# Fitting a nanobody to a mixed charged and hydrophobic site on a DUF1801 protein

The chemical problem at this site was that charged and hydrophobic groups sat close together. The target, a DUF1801 domain-containing protein from a Paracoccaceae bacterium, presented lysine, arginine and acidic side chains among tryptophan, leucine, valine and proline. A binder had to cover the nonpolar surface without burying unpaired charges or backbone groups.

Target sequence: MLLDPHRLEEQLREATAIDTGVRDAYLTFAHARFPGETTVRPAGHGYIERELRFEAKGDWLYSAVLNQKWVLWYFRKPALNAGLIDPGETKERFPVSEETSRGEIKLRVRGSAEALAVLKWVGAE

Starting nanobody (VHH): QVQLVESGGGLVQAGGSLRLSCAASGSIANAPRTGWYRQAPGKQRELVAAINQDGKIRYADSVKGRFTLSRDNAKNTVYLQMNSLKPEDTAVYYCNVVLGLQYWGQGTQVTVSS

The two are predicted to dock like this:
Amino acid sequence: MLLDPHRLEEQLREATAIDTGVRDAYLTFAHARFPGETTVRPAGHGYIERELRFEAKGDWLYSAVLNQKWVLWYFRKPALNAGLIDPGETKERFPVSEETSRGEIKLRVRGSAEALAVLKWVGAE
Amino acid sequence: QVQLVESGGGLVQAGGSLRLSCAASGSIANAPRTGWYRQAPGKQRELVAAINQDGKIRYADSVKGRFTLSRDNAKNTVYLQMNSLKPEDTAVYYCNVVLGLQYWGQGTQVTVSS
């Protein structure tokens, strides 16, 4: 469930020079529907100005960070540690993904089709 | 929330067969992981078999060729057919579903006597 839809509108209004496919990917993530109580919250300030935080039961599971040329998707440590995401299968499914220095998995997403593939992988629509 | 109910465990002689069932309270067709883990006394819980949302099935090396995982999406049920059972297969078997969150059944005891 998307929380604070006005903040999402503000993020998109404030962001300039965003590729059309990237904007579509961000909106696809923002309206993701999870089985259960995972929420999507527009957030960000300082270094990370605009992101979507995917949260459940007090854990910040995933992040989608808005950039001009891609949405940077993170499979965050809480999701990995809870066993929600298998790192080996995820790297096999998304071979261009990268491991961060903190042991998370990040992926550049440039359009709605890629965003939907990520959502399917995490059990969302 | 997804609730999981296992059945089909029990006592069986070596070489025998059992079929485990796990009924889910809702759809599991798009679950990133559905399958079975087991835990023997004094050991860590280990993967037995799992199917992902693309339909790819993984098996532990120790059970390949003997165990078969299948899923009936219309019944929201996953099955583990266990053939050629060995005493080392003795464990509590847990149904596992990842769908937004991770869910576990209460476990069903499988005991294989020699």

Numbering runs sequentially along each chain and does not follow an antibody scheme. All structures and binding outcomes here were computational predictions, and none was measured.

In the starting model, the nanobody's CDR1 lay against the target's V122 and G123 and reached the backbone of G83. CDR2 faced a largely helical stretch carrying D86, E89, E92, K120 and W121, while CDR3 met P35, K57, A82 and L84. Each mutant was built on the current lead and compared with it, beginning with this design.

## The CDR loops around target V122 and L84

P32S, in CDR1, gave a predicted loss. The binder's proline had packed against target V122 and G123, and with serine the complex could not be modelled reliably. Serine offers less nonpolar surface and a more flexible backbone, and either could have mattered. The starting design remained the lead.

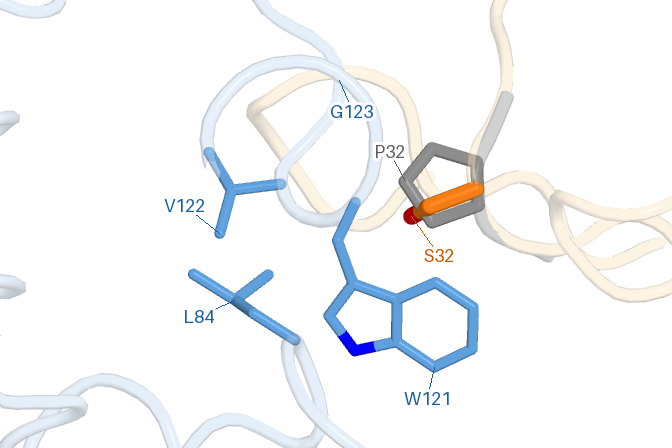
P32S overlaid on the earlier pose near target L84, W121, V122 and G123, with the old side chain gray, the new one orange and target residues blue. Each close-up shows one of several predicted models, with close polar atoms joined by dashes; only those that persist from model to model count as bonds in the text.

D54N/V98I/L101F was a poorer predicted binder and was dropped. In the lead, binder D54 formed a salt bridge with target K120, V98 rested on L84, and L101 lay against K57. The mutant removed a charge and enlarged both hydrophobic side chains, but it yielded no dependable pose, so the loss could not be traced to any one mutation.

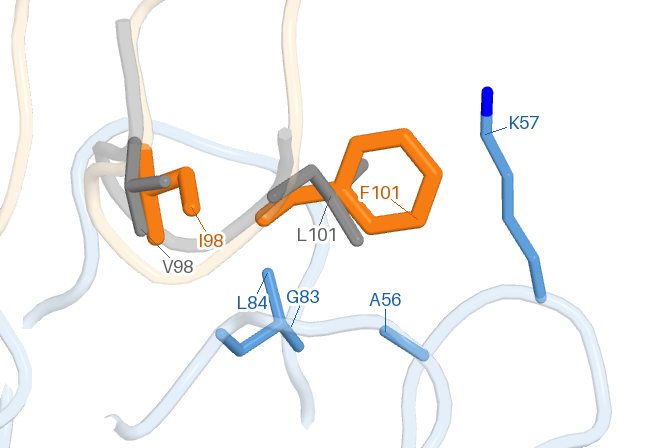
L101F and V98I near target A56, K57, G83 and L84.

For P32L/N52T/G100V, the predicted effect was negative. Binder P32 had covered target V122 and G123, whereas N52 only grazed W121 and G100 only brushed P35, L84 and V122. How the mutant would dock was uncertain. Replacing both a proline and a glycine could have reshaped the loops, although the threonine might also have contributed. None of these mutations was kept.

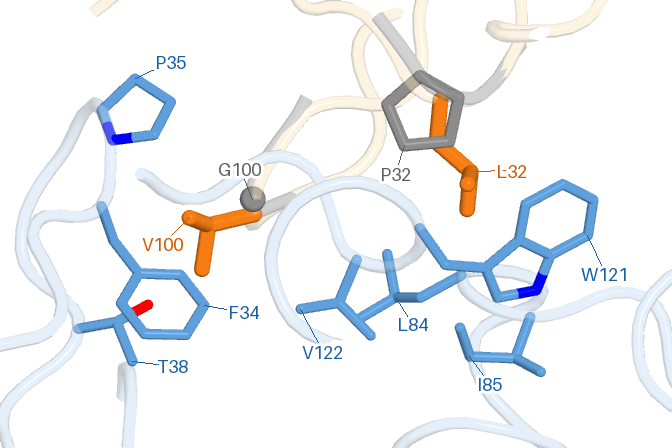
P32L and G100V overlaid on the earlier pose, with target P35, L84, W121 and V122 among the residues drawn.

## CDR2 beside target K120

Q53S produced a predicted gain. The binder's glutamine had packed on target K120 and W121 and hydrogen-bonded to the backbone of both. Serine kept only the packing and backbone bond with K120, but neighbouring binder N52 gained a hydrogen bond to target E89. The shorter side chain may have let CDR2 settle more favorably against the helices, even with less contact of its own. This mutant became the current lead.

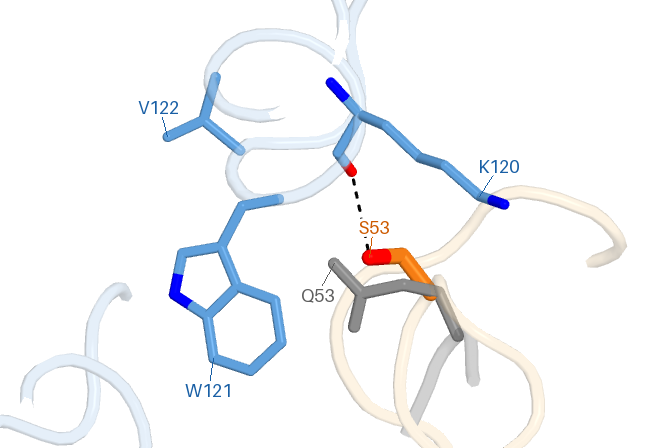
Q53S beside target K120, W121 and V122.

P32S/S53L/R58N brought a large predicted loss, leaving Q53S as the lead. The mutations replaced the binder proline on target V122 and G123, the serine bonded to K120's backbone, and the arginine that lay against E89 in this lead. No trustworthy model of the complex emerged. P32S had already been unfavorable alone, but losing the hydroxyl at 53 or the positive charge at 58 could have added to the damage.

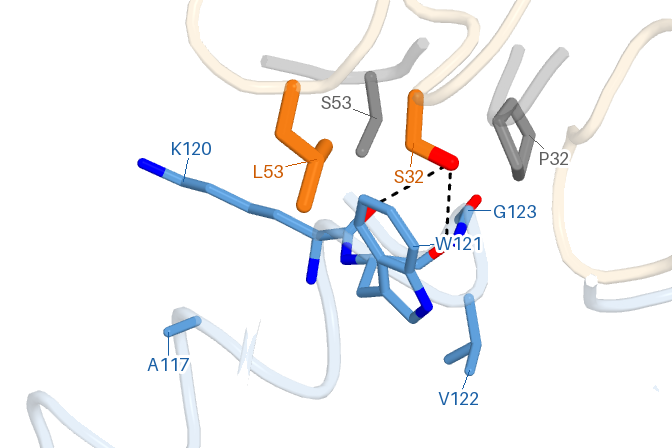
P32S and S53L near target A117, K120, W121, V122 and G123.

## The edges of CDR3 and CDR1

G100T made a much poorer predicted binder. The binder's glycine had made only glancing contact with target L84, and the threonine mutant had no well-defined placement. So slight a contact did not explain the result. Glycine can adopt backbone angles that are costly for a β-branched residue, so CDR3 may have needed its flexibility or its small size. G100 stayed.

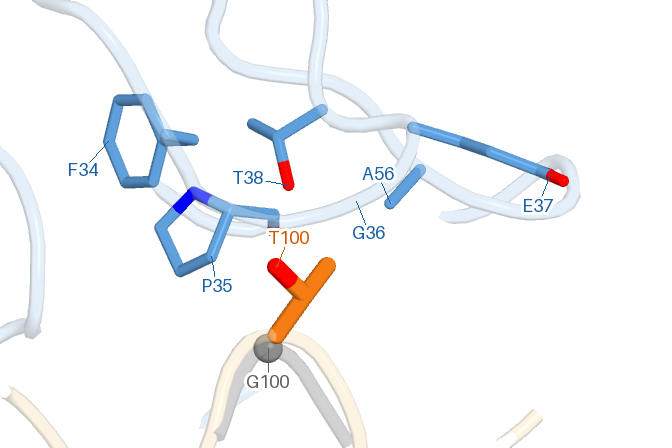
G100T overlaid on the earlier pose near target F34, P35, G36, E37, T38 and A56.

The predicted effect of N30Y was negative, and it was not carried forward. Binder N30 had skimmed target G123 and E125, and tyrosine merely skimmed K120 and G123. The ring found no substantial packing, but these marginal contacts did not show why it fared worse.

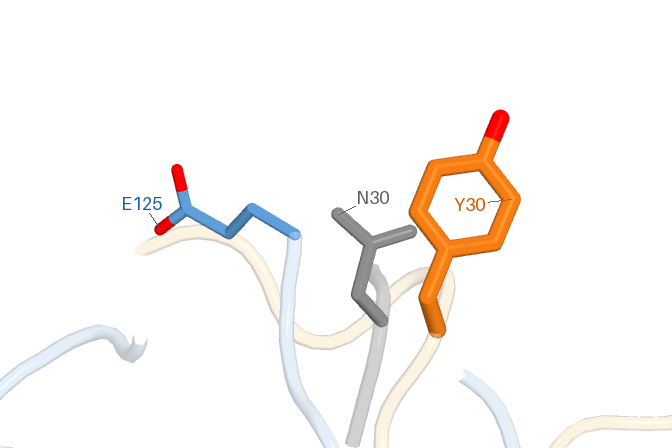
N30Y with target E125.

L99R led to a predicted loss. The binder's leucine had packed on target P35, a natural nonpolar pairing, and the arginine mutant could not be positioned with confidence. The broad guanidinium group may have fitted poorly beside the proline ring, though no model confirmed this. The lead still carried only Q53S.

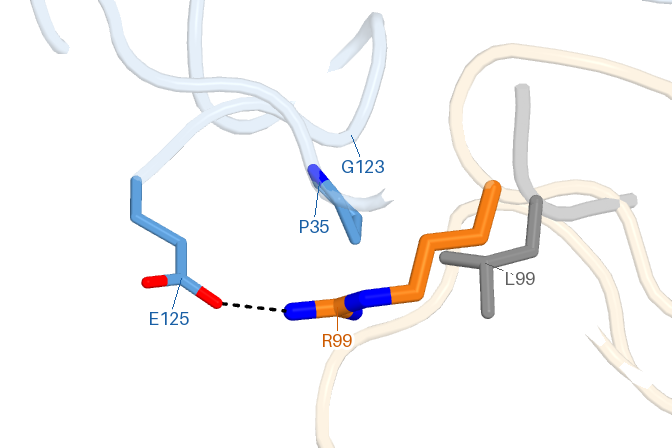
L99R near target P35, G123 and E125.

## The helical face and the K57 side

D54F delivered a large predicted gain. In the lead, binder D54 formed salt bridges with target R93 and K120. Phenylalanine gave these up and packed against R93, A117, K120 and W121.

Arginine and lysine have long hydrocarbon stems, which, together with alanine and tryptophan, can make a good seat for an aromatic ring. Exposed salt bridges often contribute little, because water already solvates both partners well. Covering this nonpolar surface was probably worth more than pairing the charges. Q53S/D54F became the current lead.

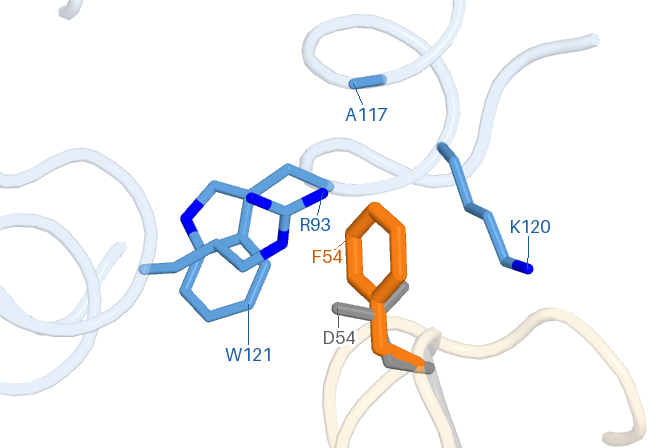
D54F among target R93, A117, K120 and W121.

With N52I/S53D/V98T came a large predicted loss, so the lead was unchanged. Binder N52 had hydrogen-bonded to target E89 and packed on W121, S53 had bonded to K120's backbone, and V98 had sat on L84. The mutant's binding geometry was unresolved. Isoleucine has no side-chain donor, aspartate cannot normally donate to a backbone carbonyl, and threonine puts a hydroxyl where a methyl was. Each was a plausible liability, but they were not separated.

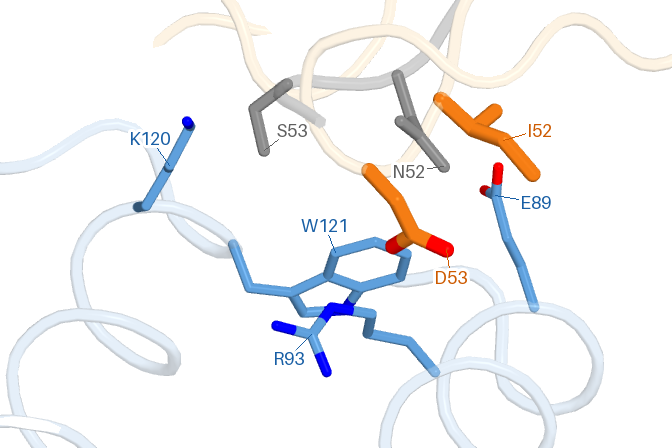
S53D and N52I overlaid on the earlier pose near target E89, R93, K120 and W121.

G55D/L99K/L101W was a better predicted binder. Binder position 55 had no persistent target contact as either glycine or aspartate, and K99 packed on target P35 as leucine had. The visible difference was at 101, where leucine had met only target K57 and tryptophan spread across K57, A82 and L84.

That wider coverage was an appealing explanation, but W101 was never tried alone and could not be given the credit. Nor did K99 establish a preference for positive charge, since arginine had been unfavorable there. All three mutations joined Q53S/D54F in the current lead.

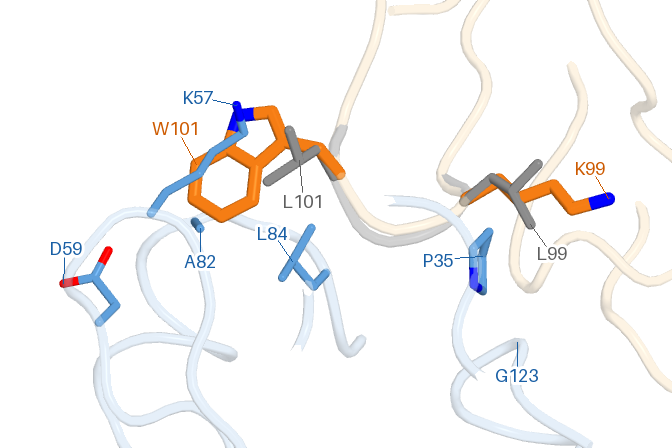
L101W and L99K with target P35, K57, D59, A82, L84 and G123.

## The K120–G123 stretch and the neighbouring loops

F54L caused a large predicted loss and was discarded. The binder's phenylalanine had reached target R93, A117, K120 and W121, whereas leucine retained only K120 and W121. Hydrophobicity alone was evidently insufficient. The position seemed to need the reach and flat face of a ring, which might also interact favorably with the nearby cations.

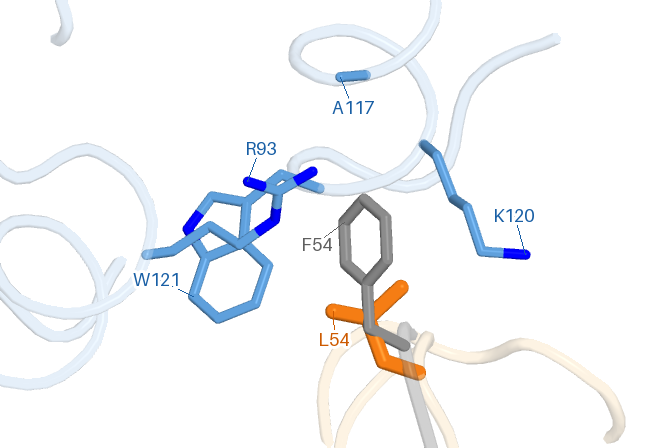
F54L among target R93, A117, K120 and W121.

The reversion S53Q had a strongly negative predicted effect. Binder S53 had packed on target K120 and bonded to its backbone, while glutamine bonded to the backbones of both K120 and W121. Elsewhere, however, binder P32 lost its packing on V122, and N52 lost both its bond to E89 and its packing on W121. This supported the idea that the longer side chain kept its neighbours from seating well. Serine was retained.

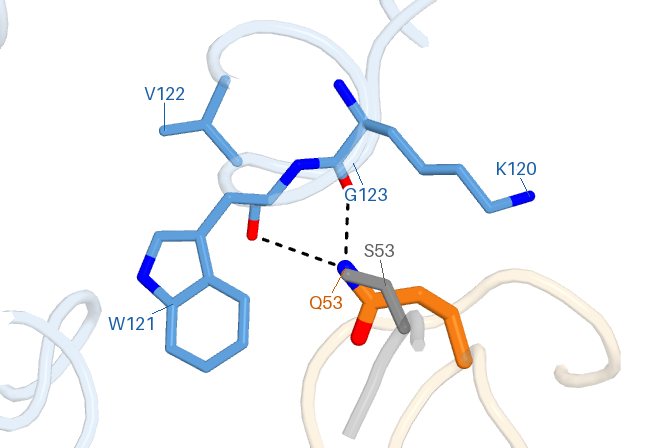
S53Q beside target K120, W121, V122 and G123.

P32I was a far poorer predicted binder, and the lead kept its proline. That residue had rested on target V122 and G123, and isoleucine gave no credible docked arrangement. Since both a small polar residue and a hydrophobic one had now lost as single mutations, proline's compact ring or its backbone restraint was probably what mattered.

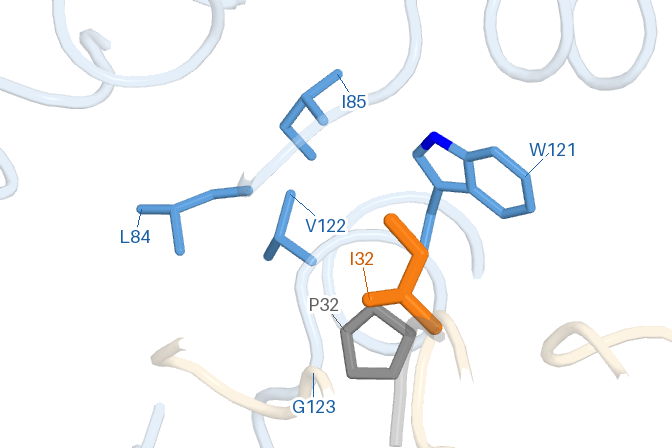
P32I near target L84, I85, W121, V122 and G123.

F54Y resulted in a predicted loss. Like phenylalanine, the binder's tyrosine packed on target R93, K120 and W121. It also hydrogen-bonded to R93, and a bond to A117's backbone replaced the packing on that residue. The new bonds may not have repaid the cost of desolvating the hydroxyl and giving up nonpolar contact. F54 remained in the lead.

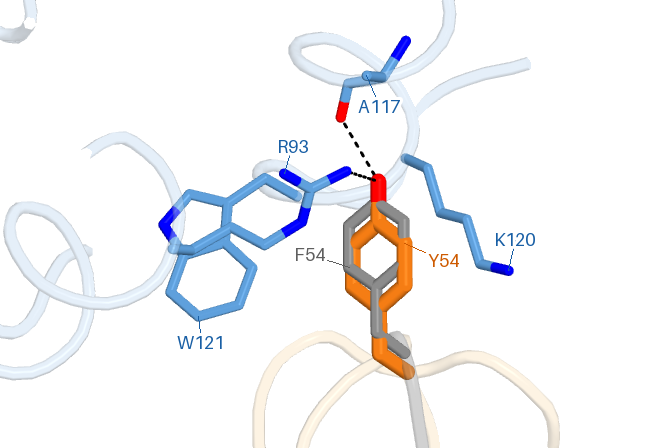
F54Y among target R93, A117, K120 and W121.

For P32D/K99I/Q102F, the predicted effect was strongly negative, and the mutant was set aside. Binder P32 had packed on target V122 and G123, K99 had lain on P35, and Q102 had hydrogen-bonded to A82's backbone. The modelling did not settle on a convincing complex. Removing the proline fitted the earlier losses, and phenylalanine has no hydrogen-bonding side-chain group, but the individual effects remained unknown.

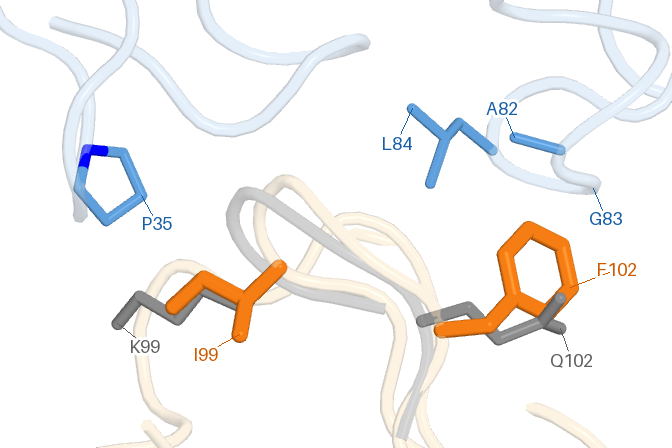
Q102F and K99I overlaid on the earlier pose near target P35, A82, G83 and L84.

## What this target wants from a binder

The best design carried Q53S/D54F/G55D/L99K/L101W. It was a much better predicted binder than the starting nanobody, and its interface was modelled with confidence.

Final sequence: QVQLVESGGGLVQAGGSLRLSCAASGSIANAPRTGWYRQAPGKQRELVAAINSFDKIRYADSVKGRFTLSRDNAKNTVYLQMNSLKPEDTAVYYCNVVKGWQYWGQGTQVTVSS

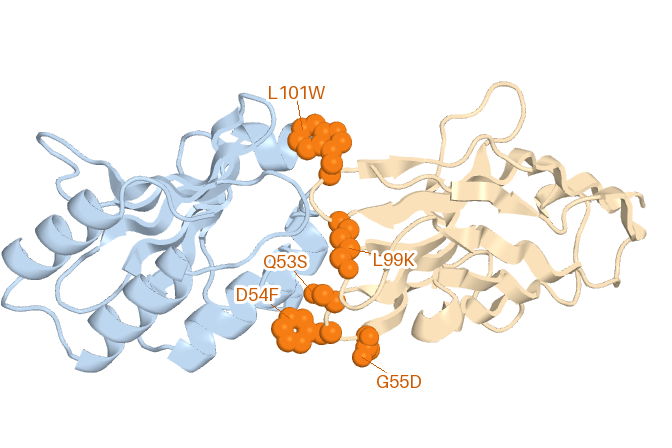
The whole final complex, with the target pale blue, the binder pale orange and the side chains that differ from the start shown as orange spheres.

The predictions most clearly favored phenylalanine at binder position 54, against target R93, A117, K120 and W121, and a small hydrogen-bonding serine at 53, beside K120's backbone. They also favored keeping binder P32 against target V122 and G123, and keeping glycine at 100. Tryptophan at 101, spanning target K57, A82 and L84, and lysine at 99, on P35, were supported only as part of a combination with G55D.

The remaining contacts were retained without being tested individually. Binder N52 bonded to target E89 and packed on W121, and V98 provided nonpolar contact with L84. Binder K56 paired with target E92, and R58 with D86 and E89. Binder R33 and Q102 bonded to the backbones of target G83 and A82, respectively.

The predictions argued against replacing the binder's P32, putting threonine at 100 or glutamine at 53, and using aspartate, leucine or tyrosine in place of F54. Tyrosine at 30 and arginine at 99 were also disfavored. Overall, they favored close nonpolar fit on the K120 and W121 face over extra polar bonds there, with positive side chains kept opposite the target's acidic patch.